# Design review: a nanobody against Gp437

## The starting design and how it sits

The target is Gp437, and the sequence used here may be only one domain of it. The binder is a nanobody, a single antibody domain that reaches its target mainly through three variable loops, the CDRs. Every structure and every change in binding described here is computed by a model that scores predicted interfaces; nothing has been measured.

Target sequence: MHYEETKKDLFTLPTDYVLAHCIATDARMGAGIAVEFAKRYGGLRPKLQNMDLAIGDVILYKKNILTHQVLNLITKKYSTGKPTRDSFNQTILNLKKVVLENNIKKIGMPLIGSGLDRLSWSESRNFIQETFKDIDVEIIVCKL

Starting design: EVQLVESGGGLVQAGGSLRLSCVASGIIVSTNVLAWYRQPPGNERDWVATIFQSITLYADSVKGRFTVSRDNAKNTLYLQMNSLEPEDTATYYCWDQDTRIWGQGTLVTVSS

Residues are numbered sequentially along each chain, not by an antibody scheme.

In the starting pose the binder lies against a helical surface of the target running from Asp86 to Leu100, and also touches Phe127 and Thr131. Binder Leu57 and Ile55, both in CDR2, cover the greasy part around target Leu93 and Phe127. Phe52 rests on Leu93 and the side chains of Lys96 and Lys97, Gln53 hydrogen-bonds to Lys96, and Val33 in CDR1 sits against Asn94 and Lys97. Framework Trp47 covers Asp86 and Gln90.

CDR3 handles the polar edge. Binder Arg100 forms salt bridges with target Asp52 and Asp57 and hydrogen-bonds to the backbone of Asp52. Gln97 hydrogen-bonds to target Asp57, and Asp98 pairs with target Lys97 but lies close to target Glu101, which has the same charge as Asp98. This design is the first reference.

## Leu57→Val with Gln97→Arg

What happens to predicted binding with Leu57→Val and Gln97→Arg together is that it goes down, by a wide margin, so the reference stays. Leu57 had filled the greasy patch formed by Leu93 and Phe127, beside Asn89 and Gln90, while Gln97 had reached Asp57. The model finds no placement it trusts for the variant, so its new contacts cannot be read. Valine is smaller than leucine and may fill the patch less well, but the pair does not show which mutation does the harm.

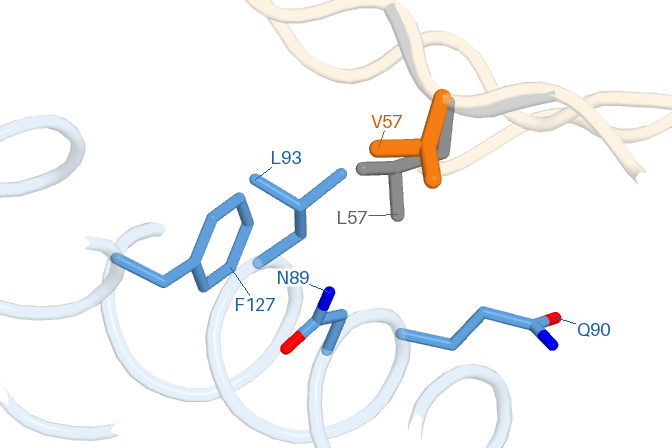
Leu57→Val laid onto the reference's pose, near target Asn89, Gln90, Leu93 and Phe127; the old side chain is gray, the new one orange and the target's residues blue. These views use one predicted model apiece and draw its polar contacts as dashes; the text follows the consensus of the predictions, so the two can differ.

## Asn32→Tyr with Phe52→Gln

With Asn32→Tyr and Phe52→Gln, the binder is predicted to fall far short of the reference, which is kept. Asn32 makes only slight contact with target Lys97, whereas Phe52 covers Leu93 and the lysines beside it. Glutamine is polar and probably suits Leu93 less well than an aromatic ring. The predicted pose is too uncertain to say what Tyr32 does, or to divide the loss between the two.

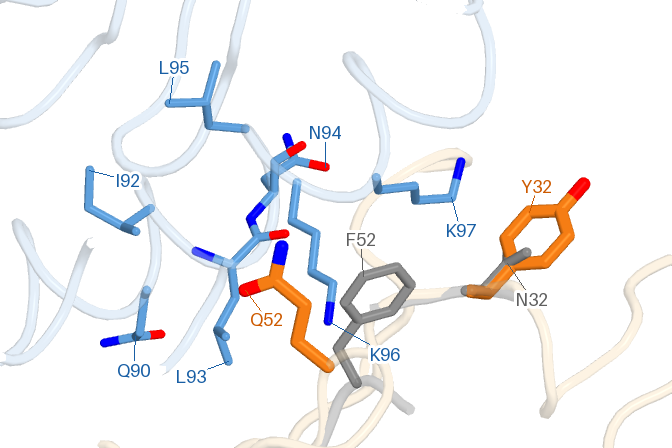
Phe52→Gln and Asn32→Tyr laid onto the reference's pose, near target Leu93, Asn94, Lys96 and Lys97.

## Leu57→Ile with Arg100→Gln

Leu57→Ile and Arg100→Gln together weaken binding sharply in the model, and the reference is unchanged. Isoleucine is about as large and greasy as leucine, so the more drastic swap is at position 100. There, glutamine has no charge to offer Asp52 and Asp57, which likely costs the salt bridges. That remains an inference, since the variant has no reliable pose and the mutations were not separated.

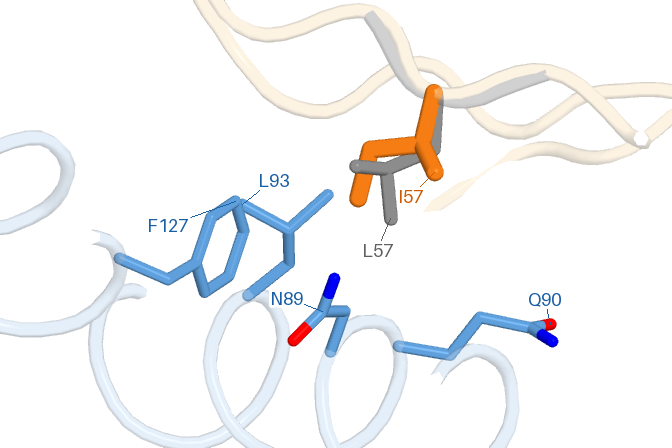
Leu57→Ile laid onto the reference's pose, near target Asn89, Gln90, Leu93 and Phe127.

## Phe52→Ile with Ile55→Met

Phe52→Ile and Ile55→Met appear to impair binding to the target severely, according to the model, and neither is carried forward. Both positions belong to the CDR2 contact with Leu93; Phe52 also covers Lys96 and Lys97, and Ile55 also meets Phe127 and Thr131. The replacements are still greasy, so loss of hydrophobic character is not an obvious cause. Isoleucine does lack the flat ring of phenylalanine, which may matter over the lysines. The model commits to no pose that would settle it.

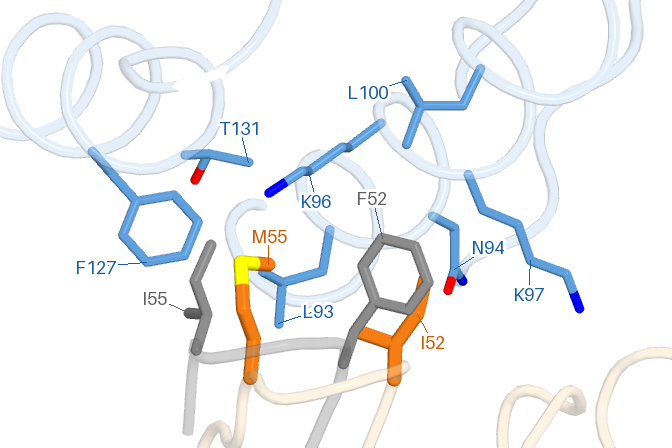
Phe52→Ile and Ile55→Met near target Leu93, Lys96, Lys97, Phe127 and Thr131.

## Phe52→Trp

The predicted outcome of Phe52→Trp for engagement of the target is a large loss, and the reference keeps its phenylalanine. This is the only mutation in the round, so the drop belongs to it. Tryptophan keeps the aromatic character that suits Leu93 and the neighboring lysines, but it is bulkier, and the space there may not admit it. With no dependable pose, the crowding is a guess.

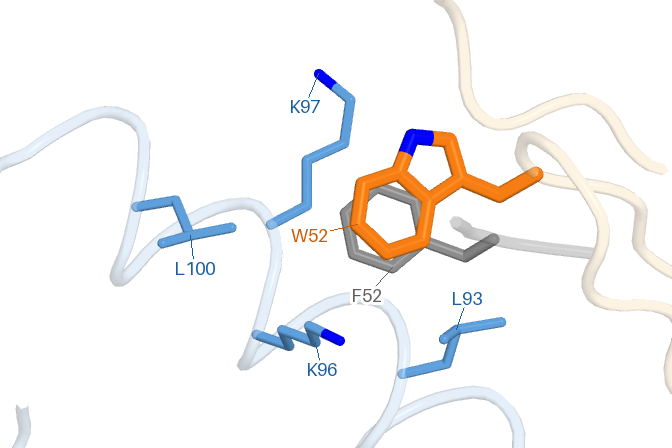
Phe52→Trp near target Leu93, Lys96, Lys97 and Leu100.

## Asn32→Leu with Ile55→Phe

Modeling suggests that, upon Asn32→Leu and Ile55→Phe, the binder loses a great deal of affinity for the target; the reference stands. Ile55 had nestled against Leu93, Phe127 and Thr131. Phenylalanine is also greasy but larger, and may be too big for that spot. Leu32 replaces a polar residue that had little contact to lose. The prediction gives no clear interface for the variant, and the share of each mutation is unknown.

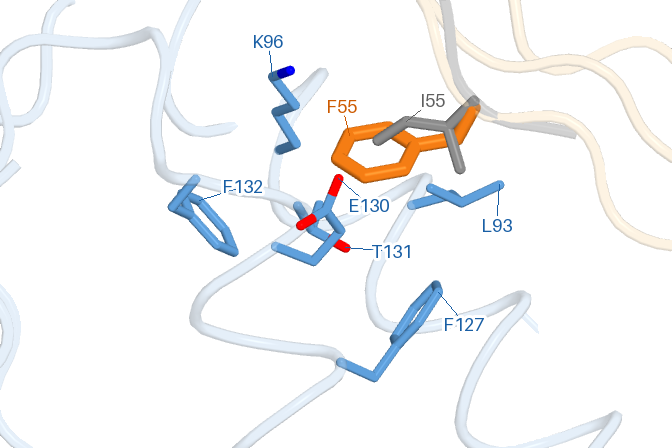
Ile55→Phe laid onto the reference's pose, near target Leu93, Lys96, Phe127 and Thr131.

## Arg100→Gly

What happens to binding with Arg100→Gly is that it goes down steeply in the prediction, leaving the reference in place. Here Arg100 is changed alone, so its removal accounts for the loss. In the reference it bridges to Asp52 and Asp57, hydrogen-bonds to the backbone of Asp52 and lies against Leu53 and Ala54. Glycine has no side chain to do any of this, and the model no longer places the binder with confidence.

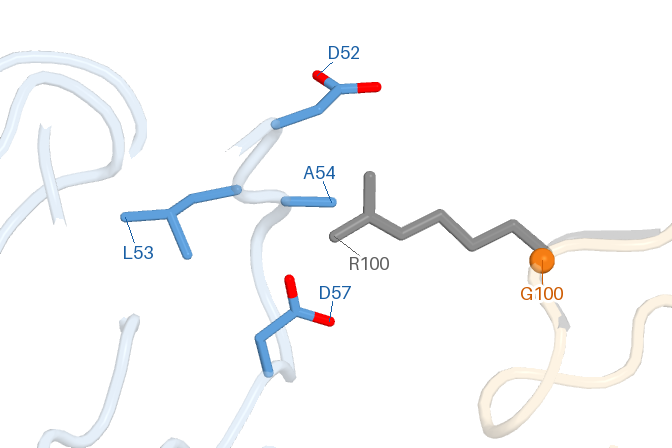
Arg100→Gly laid onto the reference's pose, near target Asp52, Leu53, Ala54 and Asp57.

## Ile55→Leu with Gln97→Lys

Carrying Ile55→Leu and Gln97→Lys, the binder is predicted to underperform the reference by a wide margin, so both are dropped. Leucine is close to isoleucine in size and greasiness, and lysine brings a positive charge toward Asp57, where Gln97 had hydrogen-bonded. Neither swap looks unsuitable on simple chemistry. The old contacts do not explain the result, and no trustworthy new ones are available.

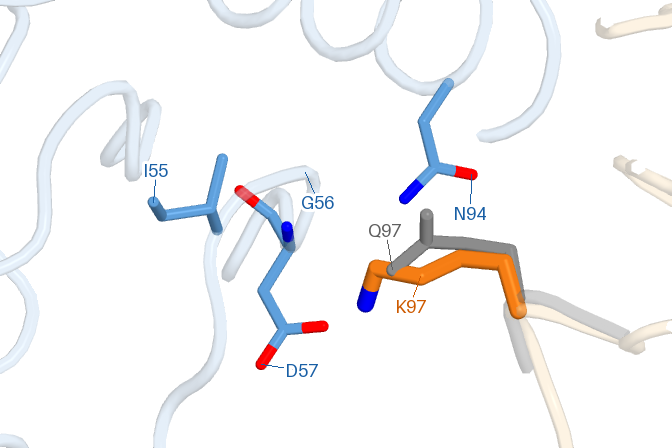
Gln97→Lys laid onto the reference's pose, near target Ile55, Gly56, Asp57 and Asn94.

## Asn32→Tyr with Arg100→Gln

Asn32→Tyr and Arg100→Gln together weaken predicted binding greatly, and the reference holds. This time the contacts can be read. Tyr32 now rests on target Lys97, a gain over Asn32. Gln100 still hydrogen-bonds to the backbone of Asp52 and to Asp57, but the salt bridges are gone, as is the contact with Leu53 and Ala54. Phe52 also loses its hold on Leu93. The likely reason is the missing positive charge opposite the two aspartates, though Tyr32 may contribute.

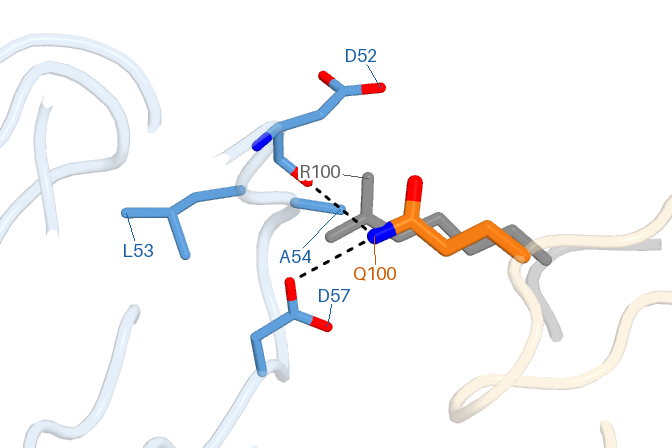
Arg100→Gln near target Asp52, Leu53, Ala54 and Asp57.

## Asn32→Asp with Arg100→Ser

Asn32→Asp and Arg100→Ser appear to impair binding to the target heavily in the model, and the reference is retained. Asp32 places a negative charge near Lys97, which should be agreeable. Ser100, however, is short and uncharged, and probably cannot replace arginine's salt bridges to Asp52 and Asp57. No firm pose emerges, so this reading rests on the contacts that were there before.

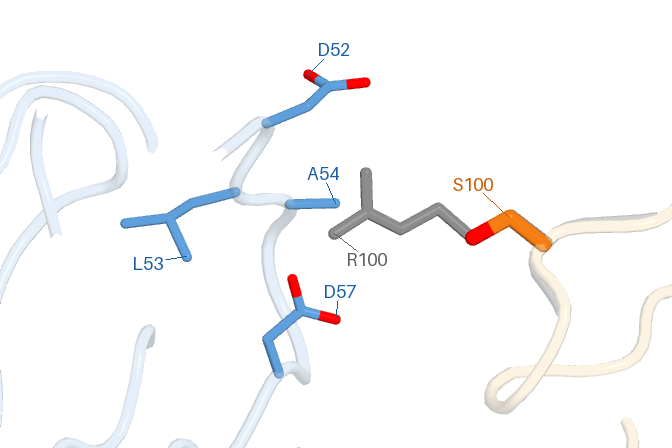
Arg100→Ser laid onto the reference's pose, near target Asp52, Leu53, Ala54 and Asp57.

## Asn32→Thr with Phe52→Trp

The predicted outcome of Asn32→Thr and Phe52→Trp for engagement of the target is a large loss, and neither enters the reference. Phe52→Trp was already strongly unfavorable alone, and a smaller polar residue at position 32 does not rescue it. Tryptophan's extra bulk over Leu93, Lys96 and Lys97 remains a plausible cause. What Thr32 adds or subtracts is hidden, because the interface is again poorly defined.

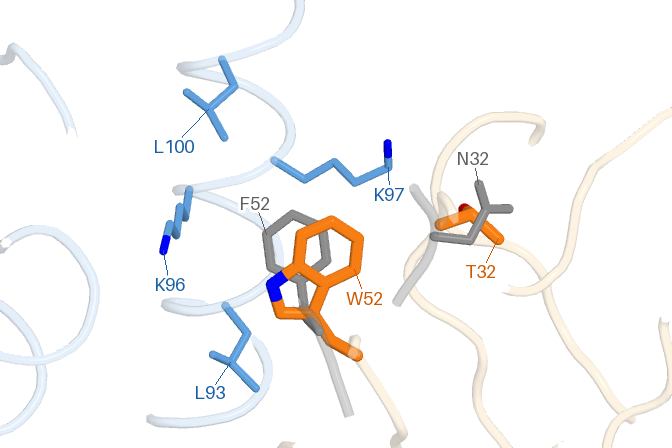
Phe52→Trp and Asn32→Thr near target Leu93, Lys96, Lys97 and Leu100.

## Val33→Asp with Gln97→Thr

Modeling suggests that, upon Val33→Asp and Gln97→Thr, the binder loses much of its affinity for the target, and the reference does not move. Val33 had sat against Asn94 and Lys97; Gln97 had touched Gly56 and Asn94 and hydrogen-bonded to Asp57. Threonine is shorter than glutamine and may not reach Asp57. Asp33 could in principle attract Lys97, but the model offers no settled arrangement in which to check, and the effects stay entangled.

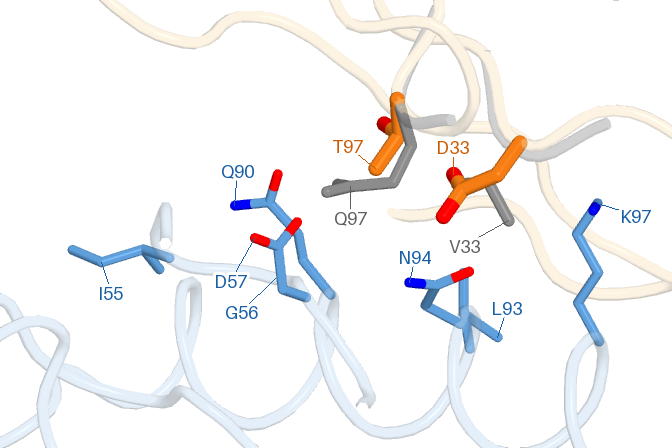
Gln97→Thr and Val33→Asp laid onto the reference's pose, near target Gly56, Asp57, Asn94 and Lys97.

## Gln53→Arg

What happens to predicted binding with Gln53→Arg is that it goes down, plainly but less drastically than in the rounds so far; the reference keeps glutamine. Gln53 hydrogen-bonds to target Lys96. Arg53 gives up that bond and lies against Leu100 instead. Arginine and lysine are both positively charged, so repulsion near Lys96 is a likely reason.

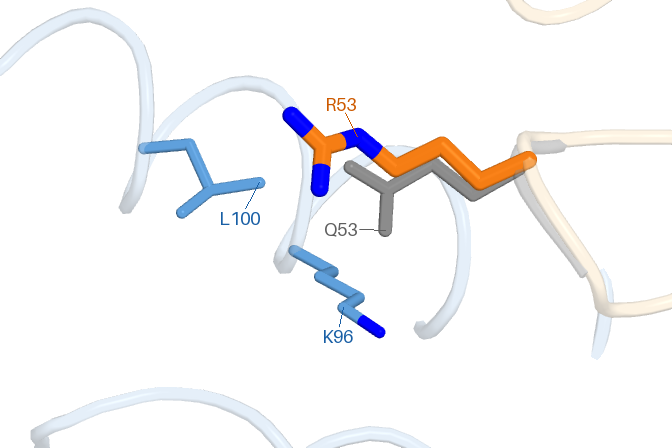
Gln53→Arg near target Lys96 and Leu100.

## Val33→Gly with Gln97→Asn

With Val33→Gly and Gln97→Asn, the binder is predicted to do far worse than the reference, which again remains. Both replacements are smaller. Glycine removes the side chain that met Asn94 and Lys97, and asparagine is shorter than the glutamine that reached Asp57. Lost contact is therefore a reasonable inference, although the variant's pose is too doubtful to confirm it or to apportion blame.

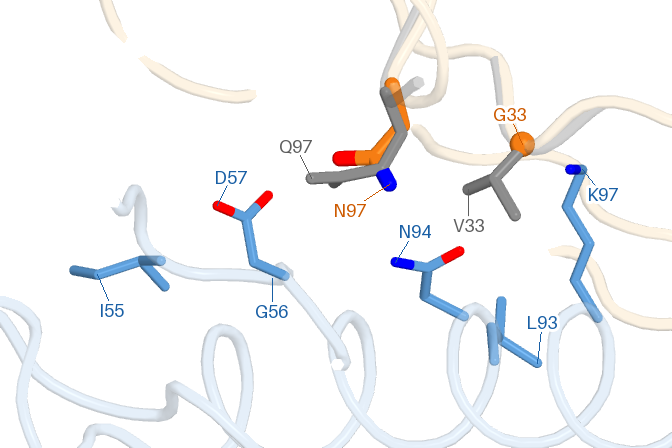
Gln97→Asn and Val33→Gly laid onto the reference's pose, near target Gly56, Asp57, Asn94 and Lys97.

## Thr31→Gln with Asp98→Thr

Thr31→Gln and Asp98→Thr together improve predicted binding, and both are carried into a new reference. The contacts alone would not suggest it: Asp98 gives up its salt bridge with target Lys97, and Thr98 only brushes that lysine. Gln31, like Thr31, touches Lys97 lightly. One possible reason is that removing Asp98 ends its repulsion with nearby target Glu101. The mutations came together, so the gain cannot be assigned to either.

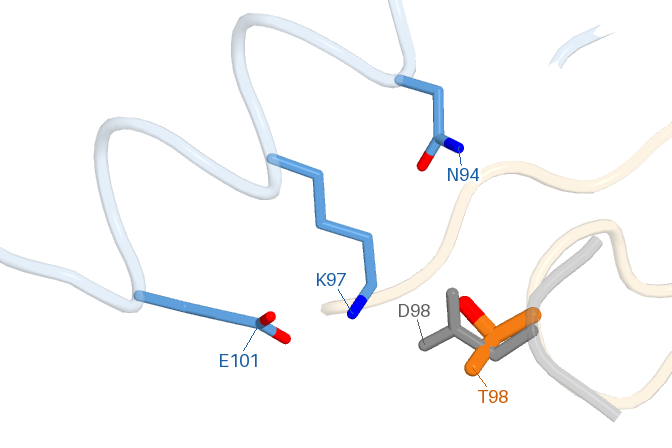
Asp98→Thr near target Asn94, Lys97 and Glu101.

## Val33→His with Gln53→Ile

Val33→His and Gln53→Ile appear to impair binding to the target badly in the model, so the reference stays with Gln31 and Thr98 as its only changes. Gln53 hydrogen-bonds to Lys96 and rests against it; isoleucine's side chain cannot hydrogen-bond, which probably costs that link. His33 replaces a greasy residue beside Asn94 and Lys97. Without a believable pose, its part is unclear.

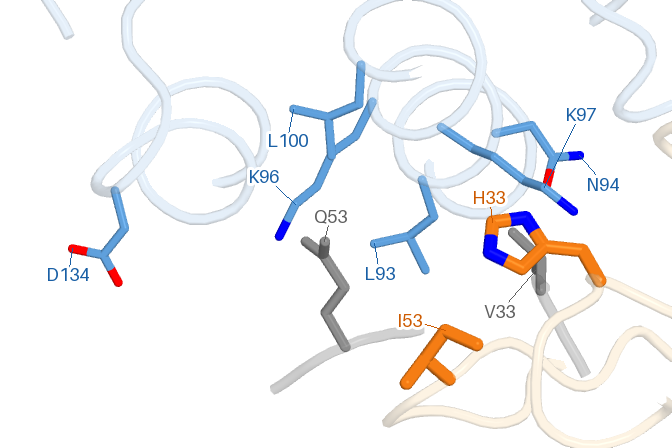
Val33→His and Gln53→Ile near target Asn94, Lys96, Lys97 and Leu100.

## Gln97→Arg

The predicted outcome of Gln97→Arg for engagement of the target is an improvement, and Arg97 joins the reference. Its side chain hydrogen-bonds to the backbone of Ile55 and Gly56 while keeping contact with Gly56 and Asn94. The hydrogen bond Gln97 made to Asp57 is no longer seen, and Arg100 loses its contact with Ala54. Arginine's greater length and hydrogen-bonding capacity likely help. The same mutation fell far short beside Leu57→Val; here Leu57 is intact, though the background differs too.

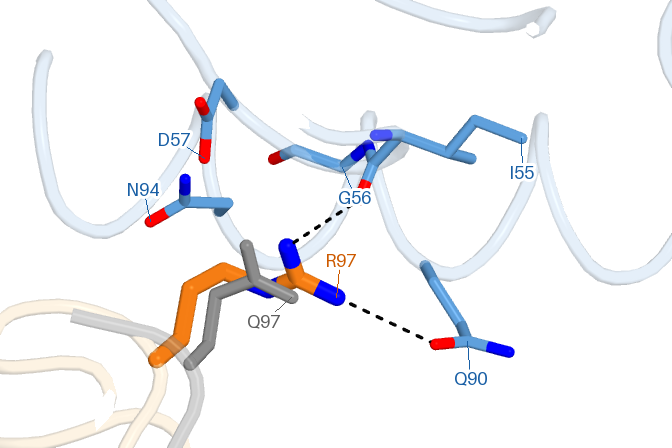
Gln97→Arg near target Ile55, Gly56, Asp57 and Asn94.

## Val33→Ile with Ile55→His

Modeling suggests that, upon Val33→Ile and Ile55→His, the binder gains affinity for the target, and both become part of the reference. Ile33 touches Asn94 as well as Lys97, where Val33 had met only the lysine. His55 keeps contact with Leu93, trades Phe127 for Thr131 and adds a hydrogen bond to Lys96. Phe52 gives up Leu100. The new polar link may outweigh the lost greasy contact, but the two mutations are not separated.

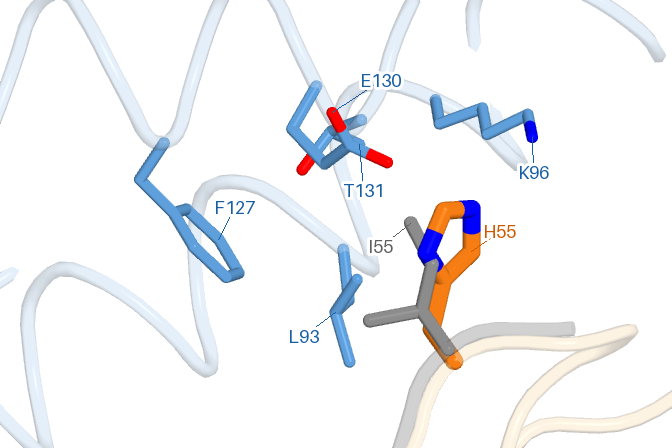
Ile55→His near target Leu93, Lys96, Phe127 and Thr131.

## The best design

The best design overall is this last reference, which carries Thr31→Gln, Val33→Ile, Ile55→His, Gln97→Arg and Asp98→Thr. It is predicted to bind far better than the starting design, through an interface the model places with confidence. In its final pose Arg97 also forms a salt bridge with target Asp57.

Final design: EVQLVESGGGLVQAGGSLRLSCVASGIIVSQNILAWYRQPPGNERDWVATIFQSHTLYADSVKGRFTVSRDNAKNTLYLQMNSLEPEDTATYYCWDRTTRIWGQGTLVTVSS

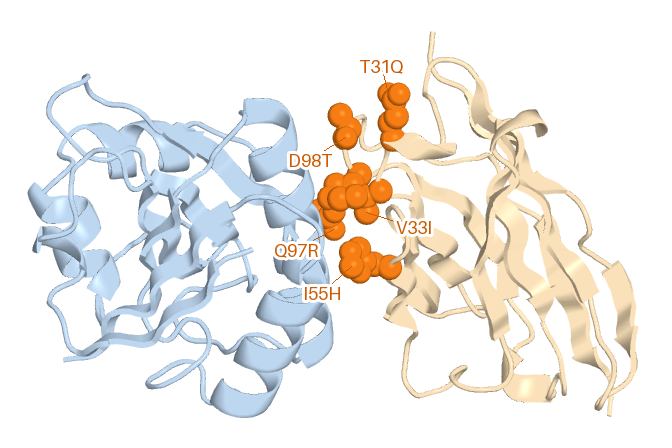
The whole final complex, with the target in pale blue, the binder in pale orange and the side chains that differ from the start as orange spheres.

## What this target wants from a binder

The predictions favor a positive charge facing target Asp52 and Asp57. Arg100 is the clearest case: glycine alone in its place is strongly unfavorable, and glutamine and serine also fail, though each had a partner mutation. At position 97, arginine is favored on its own in the improved background. Lysine, threonine and asparagine did poorly there, but only in pairs.

Over Leu93, Lys96 and Lys97, the predictions favor phenylalanine at position 52. Tryptophan is unfavorable even alone; isoleucine and glutamine were tried only in company. Leu57 is best kept over Leu93 and Phe127, with the caution that valine and isoleucine were never tested alone.

Near Lys96, a neutral side chain that can hydrogen-bond looks best at position 53. Arginine there is unfavorable alone, and isoleucine fails in a pair. Histidine at 55 makes a similar link to Lys96, and isoleucine at 33 gives greasy cover beside Asn94 and Lys97, but their gain is shared. So is that of Gln31 and Thr98, which at least suggests that Asp98's salt bridge is dispensable. Changes at Asn32 always came with another mutation, so that position remains open.

What to avoid, on these predictions, is removing the charge at 100, adding bulk at 52 or placing positive charge at 53.